# Editing a minibinder against the flagellar protein FliL

The target is the flagellar protein FliL from Pirellulaceae. The starting design is a 91-residue minibinder with no reliably predicted position on it. All the structures and binding outcomes here come from computation, and none has been measured.

Target sequence: MLLIGVTSGCGTPHVQAEKDAKDMPDALVPVEVDLGKFDCTIPNPKTNSTILVDFHAFIKLPRYKSYELEPILKSHENRFRHDIVMRIRKFNRTALNEPDLTQLREALKASIDELLPENKIEMIGFYSFQFVEE

Starting design: MFKLDTFLDSLIIEEKKLEETEDYEIYYIKYKSSKGKIKELIKIEFSLDNKDYIVFLHLKKDKNGNLKVYKVAIWAEDPDGNLTVGVYPLN

Predicted structure:
Amino acid sequence: MLLIGVTSGCGTPHVQAEKDAKDMPDALVPVEVDLGKFDCTIPNPKTNSTILVDFHAFIKLPRYKSYELEPILKSHENRFRHDIVMRIRKFNRTALNEPDLTQLREALKASIDELLPENKIEMIGFYSFQFVEE
Amino acid sequence: MFKLDTFLDSLIIEEKKLEETEDYEIYYIKYKSSKGKIKELIKIEFSLDNKDYIVFLHLKKDKNGNLKVYKVAIWAEDPDGNLTVGVYPLN
């Protein structure tokens, strides 16, 4: 695998190392990055019940950014997953009933923004999503 | 029957049926988002290939005051109750 994103410094002896990842042939093509499956519980104190939330999320971003983001997600997987769970536990049923899942998508975006602020995410979607209140 | 028919029940400010045929139903919906903002969408319900679909066309006004679709959310439920959701911004 090529070392994409190697510095653009001048006068180095490394052939090809100065090429920006953005200049690679398919660098701007949107690619999917799988964020994984999540299952969470949210207390509902009004009804003394629990909301069970289950989803499988993904994002789309330019390929050159996926090369930056994927290693960060892997190396910070526990932090990322914990942060998502903590954000979701603040949700109520109304947030989960939104037609576009705005709050959930914003929570995912916010966690990723903390890991890679200029991530160029074009879309956040879900392969599956459901919730139930027990 | 959709398991999805409980969407928006407590959030809807206005729901107006725009069209109904044997193949689909179309509604205009004004609702209050979880952040308290008033939002508008078109809801399209139909069945295809043994799946039940709800498509949400999210609306905003353009510079001329015309409503334009800026985001699409597609919900699909198969006969076993499995859900698939996609959310697609329109540039």

Each variant is made from the best design so far, called the parent, and is compared with it. Edits are always to the binder, and they carry forward only when a variant becomes the new parent.

Variant 1. Val87→Asp, in the binder's sixth strand, weakens predicted binding. A branched hydrophobic side chain gives way to a charged one that generally suits strands less well. Neither design has a settled pose, so contacts cannot explain the result.

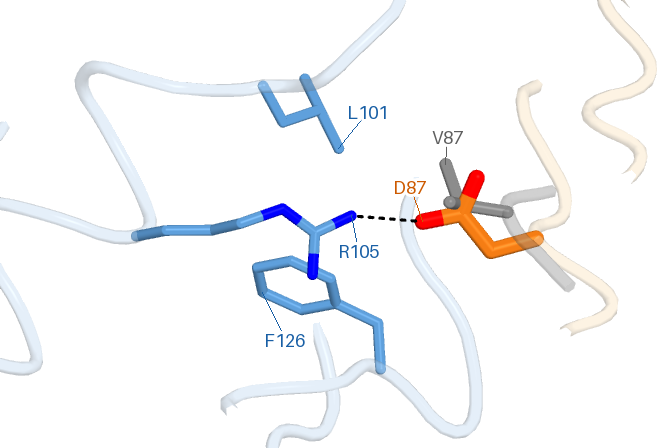
Val87→Asp with the old binder laid onto the new pose, showing the old side chain in gray, the new one in orange, and target Leu101, Arg105 and Phe126 in blue. These views use one predicted model apiece and draw its polar contacts as dashes; only those that persist from model to model count as bonds in the text.

Variant 2. Lys35→Gln, in a binder loop, leaves predicted binding about the same. The side chain loses its positive charge but stays polar. The binder's placement is still uncertain, and the starting design remains the parent.

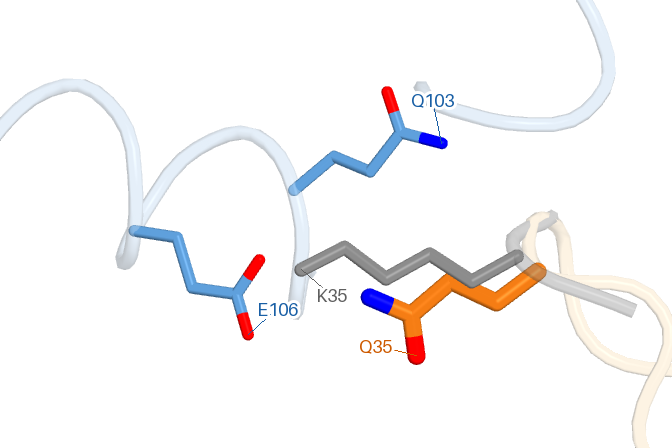
Lys35→Gln, with target Gln103 and Glu106.

Variant 3. With Gly86→Trp, in the sixth strand, predicted binding is far stronger. The binder now takes a definite pose, with the tryptophan resting against target Phe58 and Met123. Glycine has no side chain to offer these hydrophobic residues, and covering them with a broad ring plausibly anchors the strand. This variant becomes the parent.

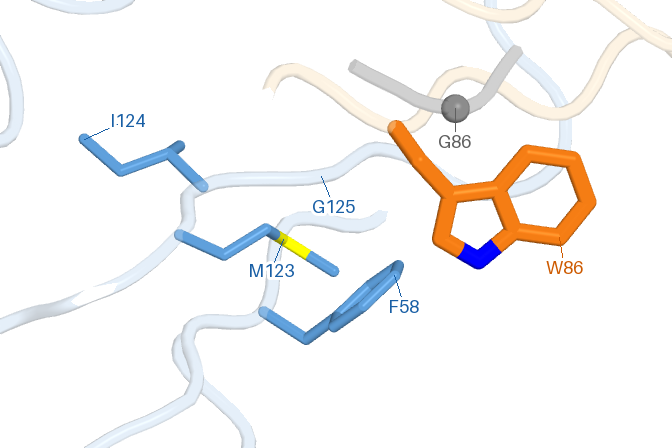
Gly86→Trp, with target Phe58, Met123, Ile124 and Gly125.

Variant 4. The loop edits Leu8→Met, Leu11→His and Ser34→Ile together make predicted binding far weaker. Binder position 8 leaves target Pro99 and only grazes Asn97, while position 11 loses its contacts with target Thr94 and Asn97. Isoleucine keeps the backbone hydrogen bond to target Glu98 but cannot make serine's side-chain bonds to Glu98 and Gln103. The pose shifts, and binder Trp86 and Val87 each lose some packing. No single edit can be blamed.

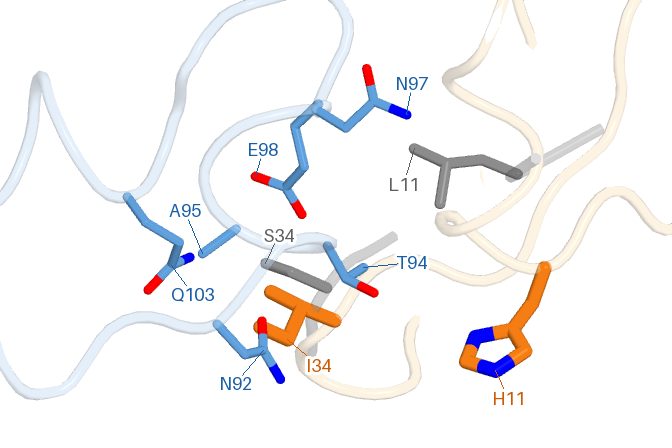
Ser34→Ile and Leu11→His, with target Thr94, Asn97, Glu98 and Gln103.

Variant 5. Thr6→Phe, in a loop near the binder's N-terminus, gives weaker predicted binding. Threonine has no lasting contact, whereas the ring reaches target Pro99, and binder Leu83 gains packing against target Phe129. However, binder Ser34 loses its backbone hydrogen bond to target Glu98, which may outweigh the added packing.

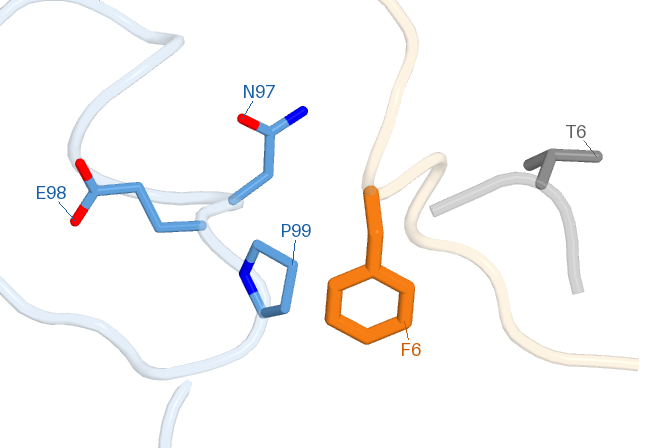
Thr6→Phe with the old binder laid onto the new pose, alongside target Asn97, Glu98 and Pro99.

Variant 6. After the loop edit Ser10→Asp, predicted binding is weaker. Serine only brushes target Asn97, and aspartate only brushes target Arg93, forming no salt bridge despite the opposite charges. Such faint contacts do not explain the loss.

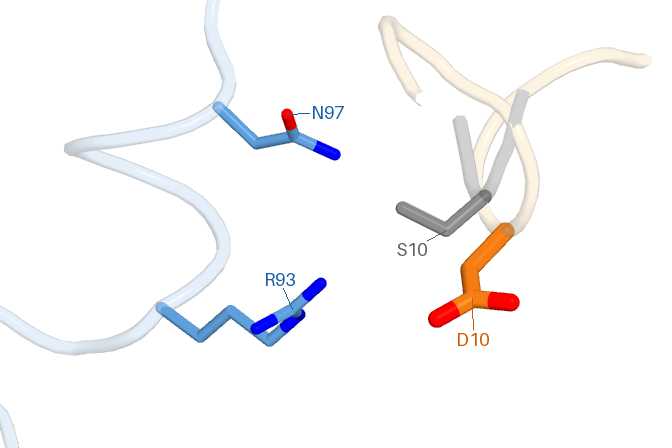
Ser10→Asp, with target Arg93 and Asn97.

Variant 7. Val87→Ala, in the sixth strand, weakens predicted binding sharply. The parent's valine lies against target Asp100 and Arg105, and its backbone hydrogen-bonds to that of target Ile124. With alanine, the binder has no dependable pose. Valine's branched shape probably both fills this space and favors the extended backbone needed for strand pairing, which would also fit the aspartate result.

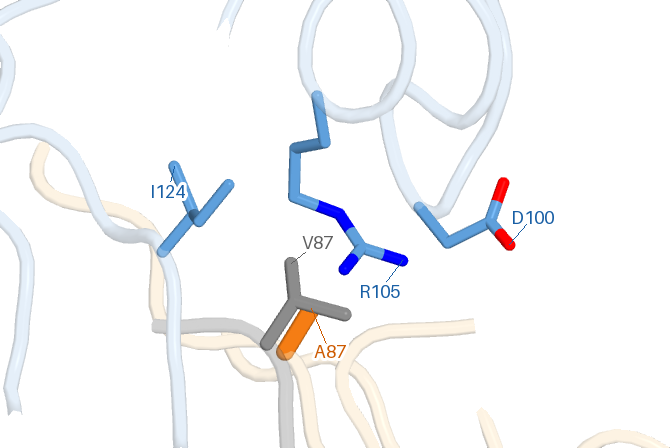
Val87→Ala, with target Asp100, Arg105 and Ile124.

Variant 8. Next door, Trp86→His makes predicted binding far weaker. Histidine still meets target Phe58 but loses Met123. Its smaller, more polar ring seems unable to span the hydrophobic patch that tryptophan covers.

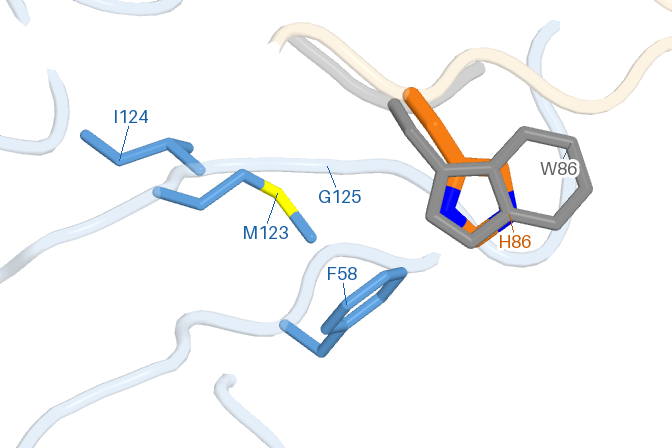
Trp86→His, with target Phe58, Met123, Ile124 and Gly125.

Variant 9. The loop edit Leu11→Arg strengthens predicted binding. Leucine simply leans on target Thr94 and Asn97. Arginine keeps the Thr94 contact, hydrogen-bonds to the backbone of target Asn97 and forms a salt bridge with target Glu98. A long, positive side chain appears to suit this polar, acidic loop better. This variant becomes the parent.

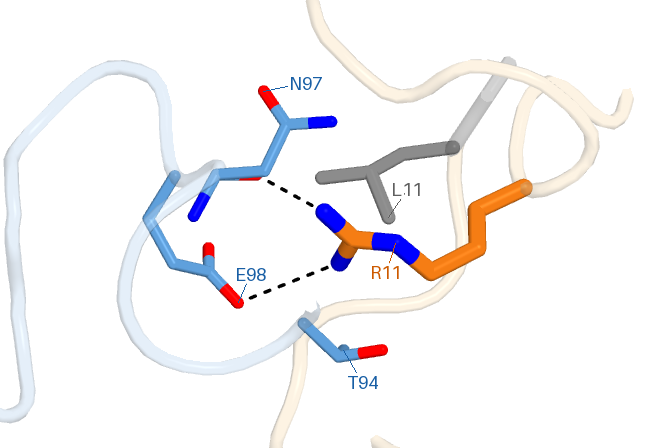
Leu11→Arg, with target Thr94, Asn97 and Glu98.

Variant 10. Combining Leu8→Met in a loop, Leu41→Thr in the third strand and Thr84→Arg in the sixth gives far weaker predicted binding. Binder positions 8 and 84 keep their respective contacts with target Pro99 and Tyr127, but the shorter side chain at 41 loses Pro99. Binder Phe7 and Ser34 also stop packing against target Glu98, and binder Val87 loses its backbone bond to target Ile124. The cost cannot be divided among the edits.

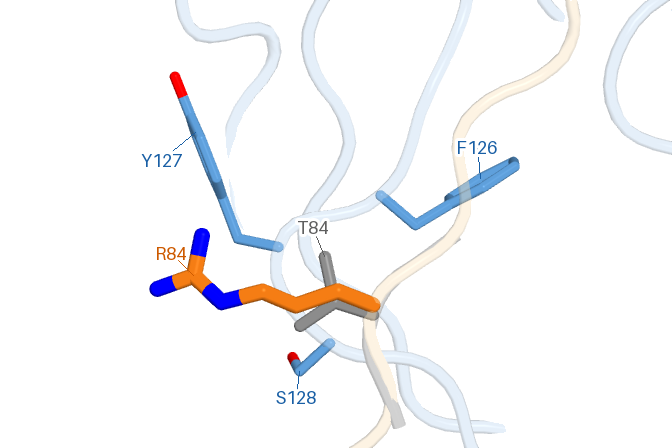
Thr84→Arg, with target Phe126, Tyr127 and Ser128.

Variant 11. With Arg11→Leu in a loop, Leu41→Val in the third strand and Ala76→Glu in the fifth, predicted binding is far weaker. Binder position 11 keeps target Thr94 but gives up its bonds to Asn97 and Glu98, and position 41 loses target Pro99. Position 76 has no stable target contact before or after. Binder Trp86 also loses target Met123, and the backbone bond to target Ile124 disappears. Removing arginine probably contributes, though it is not isolated here.

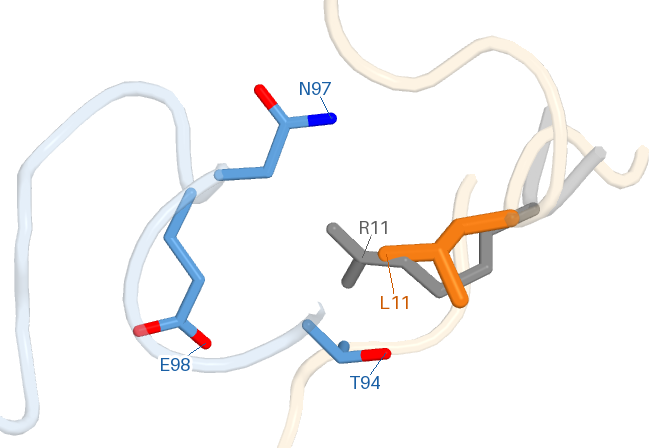
Arg11→Leu, with target Thr94, Asn97 and Glu98.

Variant 12. Asp9→Trp and Ser34→Gln in loops, plus Tyr88→Phe in the sixth strand, greatly weaken predicted binding. Tryptophan finds no lasting contact to replace aspartate's salt bridge with target Arg93. Glutamine keeps the hydrogen bond to target Gln103 and the backbone bond to Glu98, but loses serine's packing and side-chain bond with Glu98. Phenylalanine still meets target Met123, while binder Arg11 slips off target Thr94. Any of the edits could share the blame.

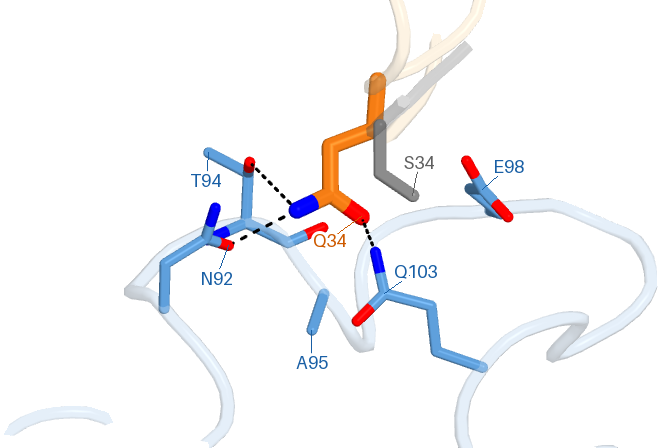
Ser34→Gln, with target Thr94, Glu98 and Gln103.

Variant 13. The loop edits Phe7→Val, Asp9→Lys and Lys35→Tyr together make predicted binding stronger. Binder position 7 goes from packing against target Glu98 and Pro99 to skimming Asn97 and Pro99, and position 9 loses its salt bridge with target Arg93. At position 35, a salt bridge with target Glu106 becomes a hydrogen bond, and the tyrosine lies against Gln103 and Glu106 on the target helix. That packing could explain the gain, but no variant tests it alone. All three edits enter the new parent.

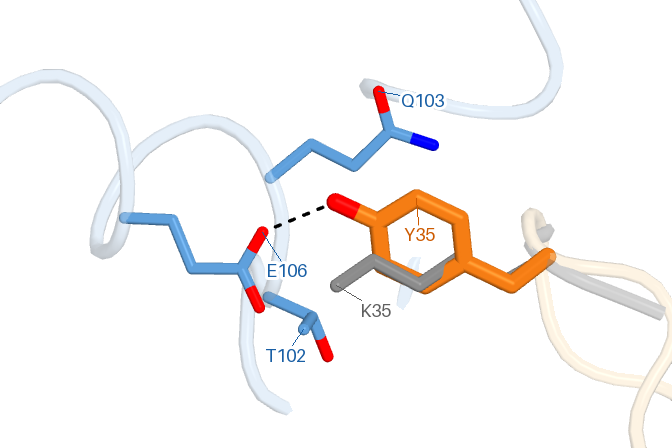
Lys35→Tyr, with target Thr102, Gln103 and Glu106.

Variant 14. Ser34→Tyr, in a loop, yields weaker predicted binding. The ring adds contacts with target Asn92, Ala95 and Gln103, but serine's side-chain hydrogen bonds to target Glu98 and Gln103 vanish. Neighboring binder Tyr35 gains a bond to target Gln103 and loses its packing on Glu106. A small, well-placed hydroxyl seems worth more here than extra surface.

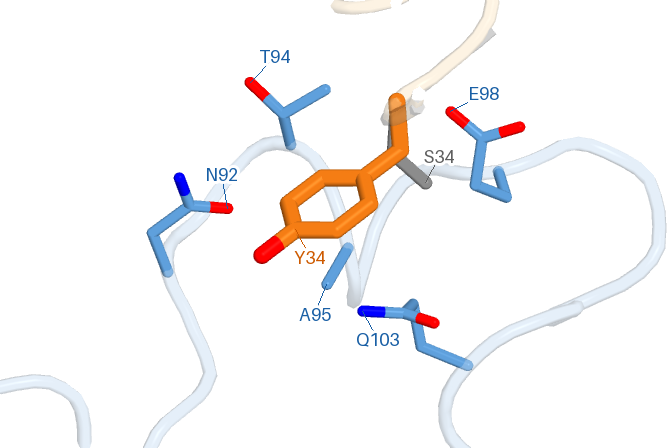
Ser34→Tyr, with target Asn92, Thr94, Ala95, Glu98 and Gln103.

Variant 15. Tyr31→Arg, in the second strand, weakens predicted binding. The arginine retains contact with target Pro99, and adds a hydrogen bond to the backbone of target Asn97 and a salt bridge with Glu98. Binder Val7 gains contacts too, but binder Arg11 loses its own bridge to target Glu98. The two arginines may be competing for one partner.

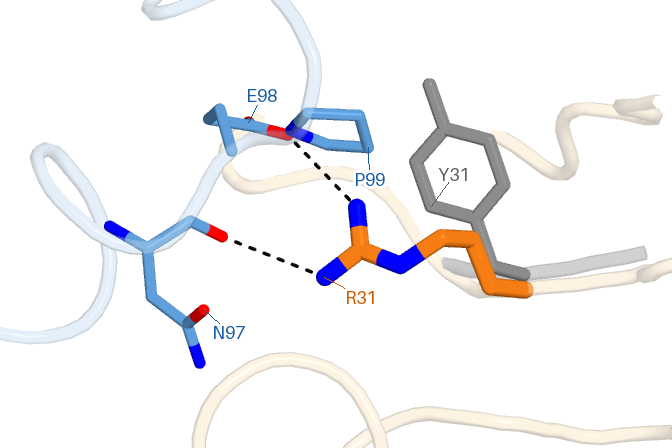
Tyr31→Arg, with target Asn97, Glu98 and Pro99.

Variant 16. Made alone, the loop edit Arg11→Leu leaves predicted binding far weaker. The hydrogen bond to target Asn97 and the salt bridge with Glu98 are gone, and leucine holds no contact in their place. The pose shifts: binder Leu83 loses its backbone bond to target Ser128, and binder Trp86 leaves target Phe58 and Met123. This suggests that arginine helps align the whole interface.

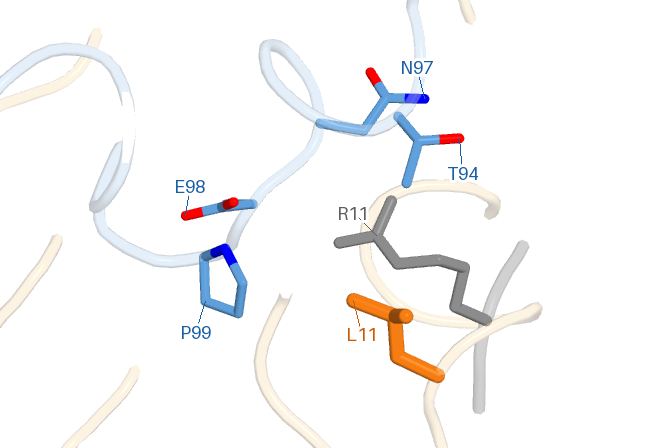
Arg11→Leu, with target Thr94, Asn97, Glu98 and Pro99.

Variant 17. With His58→Val, in the binder's fourth strand, predicted binding is far weaker. Histidine sits against target Pro99 and Asp100, whereas the valine variant cannot be placed reliably. A shorter, nonpolar side chain may fail to support this target loop, though without a pose that remains a guess.

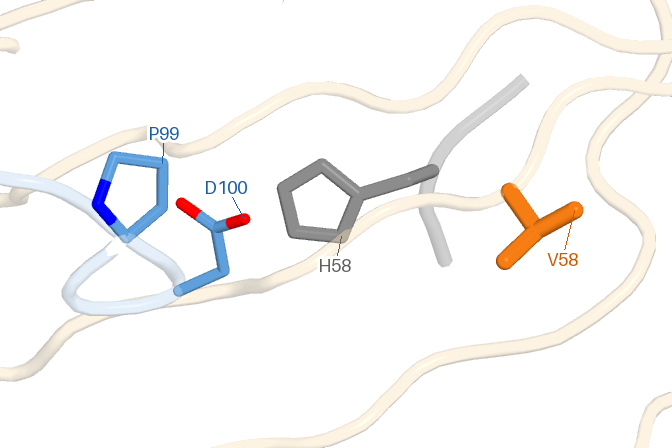
His58→Val with the variant laid onto the earlier design's pose, alongside target Pro99 and Asp100.

The best design overall is variant 13, which carries Phe7→Val, Asp9→Lys, Leu11→Arg, Lys35→Tyr and Gly86→Trp. Its predicted binding is far stronger than the starting design's, and its interface is modelled with confidence.

Final design: MFKLDTVLKSRIIEEKKLEETEDYEIYYIKYKSSYGKIKELIKIEFSLDNKDYIVFLHLKKDKNGNLKVYKVAIWAEDPDGNLTVWVYPLN

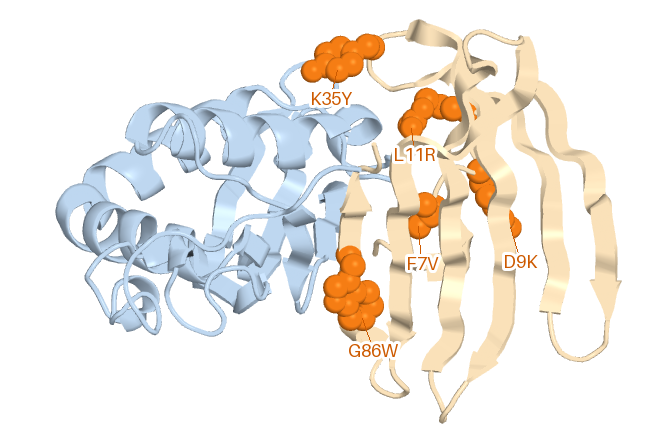
The whole final complex, with the target pale blue, the binder pale orange and the side chains that differ from the start as orange spheres.

The predictions favor a binder that pairs a strand with the target while cradling its Asn97–Leu101 loop. Binder Leu83, Val85 and Val87 make backbone hydrogen bonds along target Ile124–Phe129. On that binder strand, the preference is for a large aromatic at 86, spanning target Phe58 and Met123, and for branched, hydrophobic valine at 87.

Around the target loop, binder Leu8, Tyr31, Leu41, Phe56, His58 and Trp75 enclose target Pro99, and binder Lys71 pairs with target Asp100, though several of these are never tested alone. The favored polar partners are arginine at binder position 11, for target Asn97 and Glu98, and small, hydrogen-bonding serine at 34, for target Glu98 and Gln103. Tyrosine at binder position 35 fits the adjoining target helix, with support only from a combined variant.

The predictions argue against shrinking binder positions 58, 86 or 87, adding bulk at 34, removing the arginine at 11 or giving it a rival at 31. Shortening binder Leu41 is also suspect, though it occurs only alongside other edits. Extra contacts alone do not ensure stronger predicted binding, especially when they displace existing bonds to target Glu98.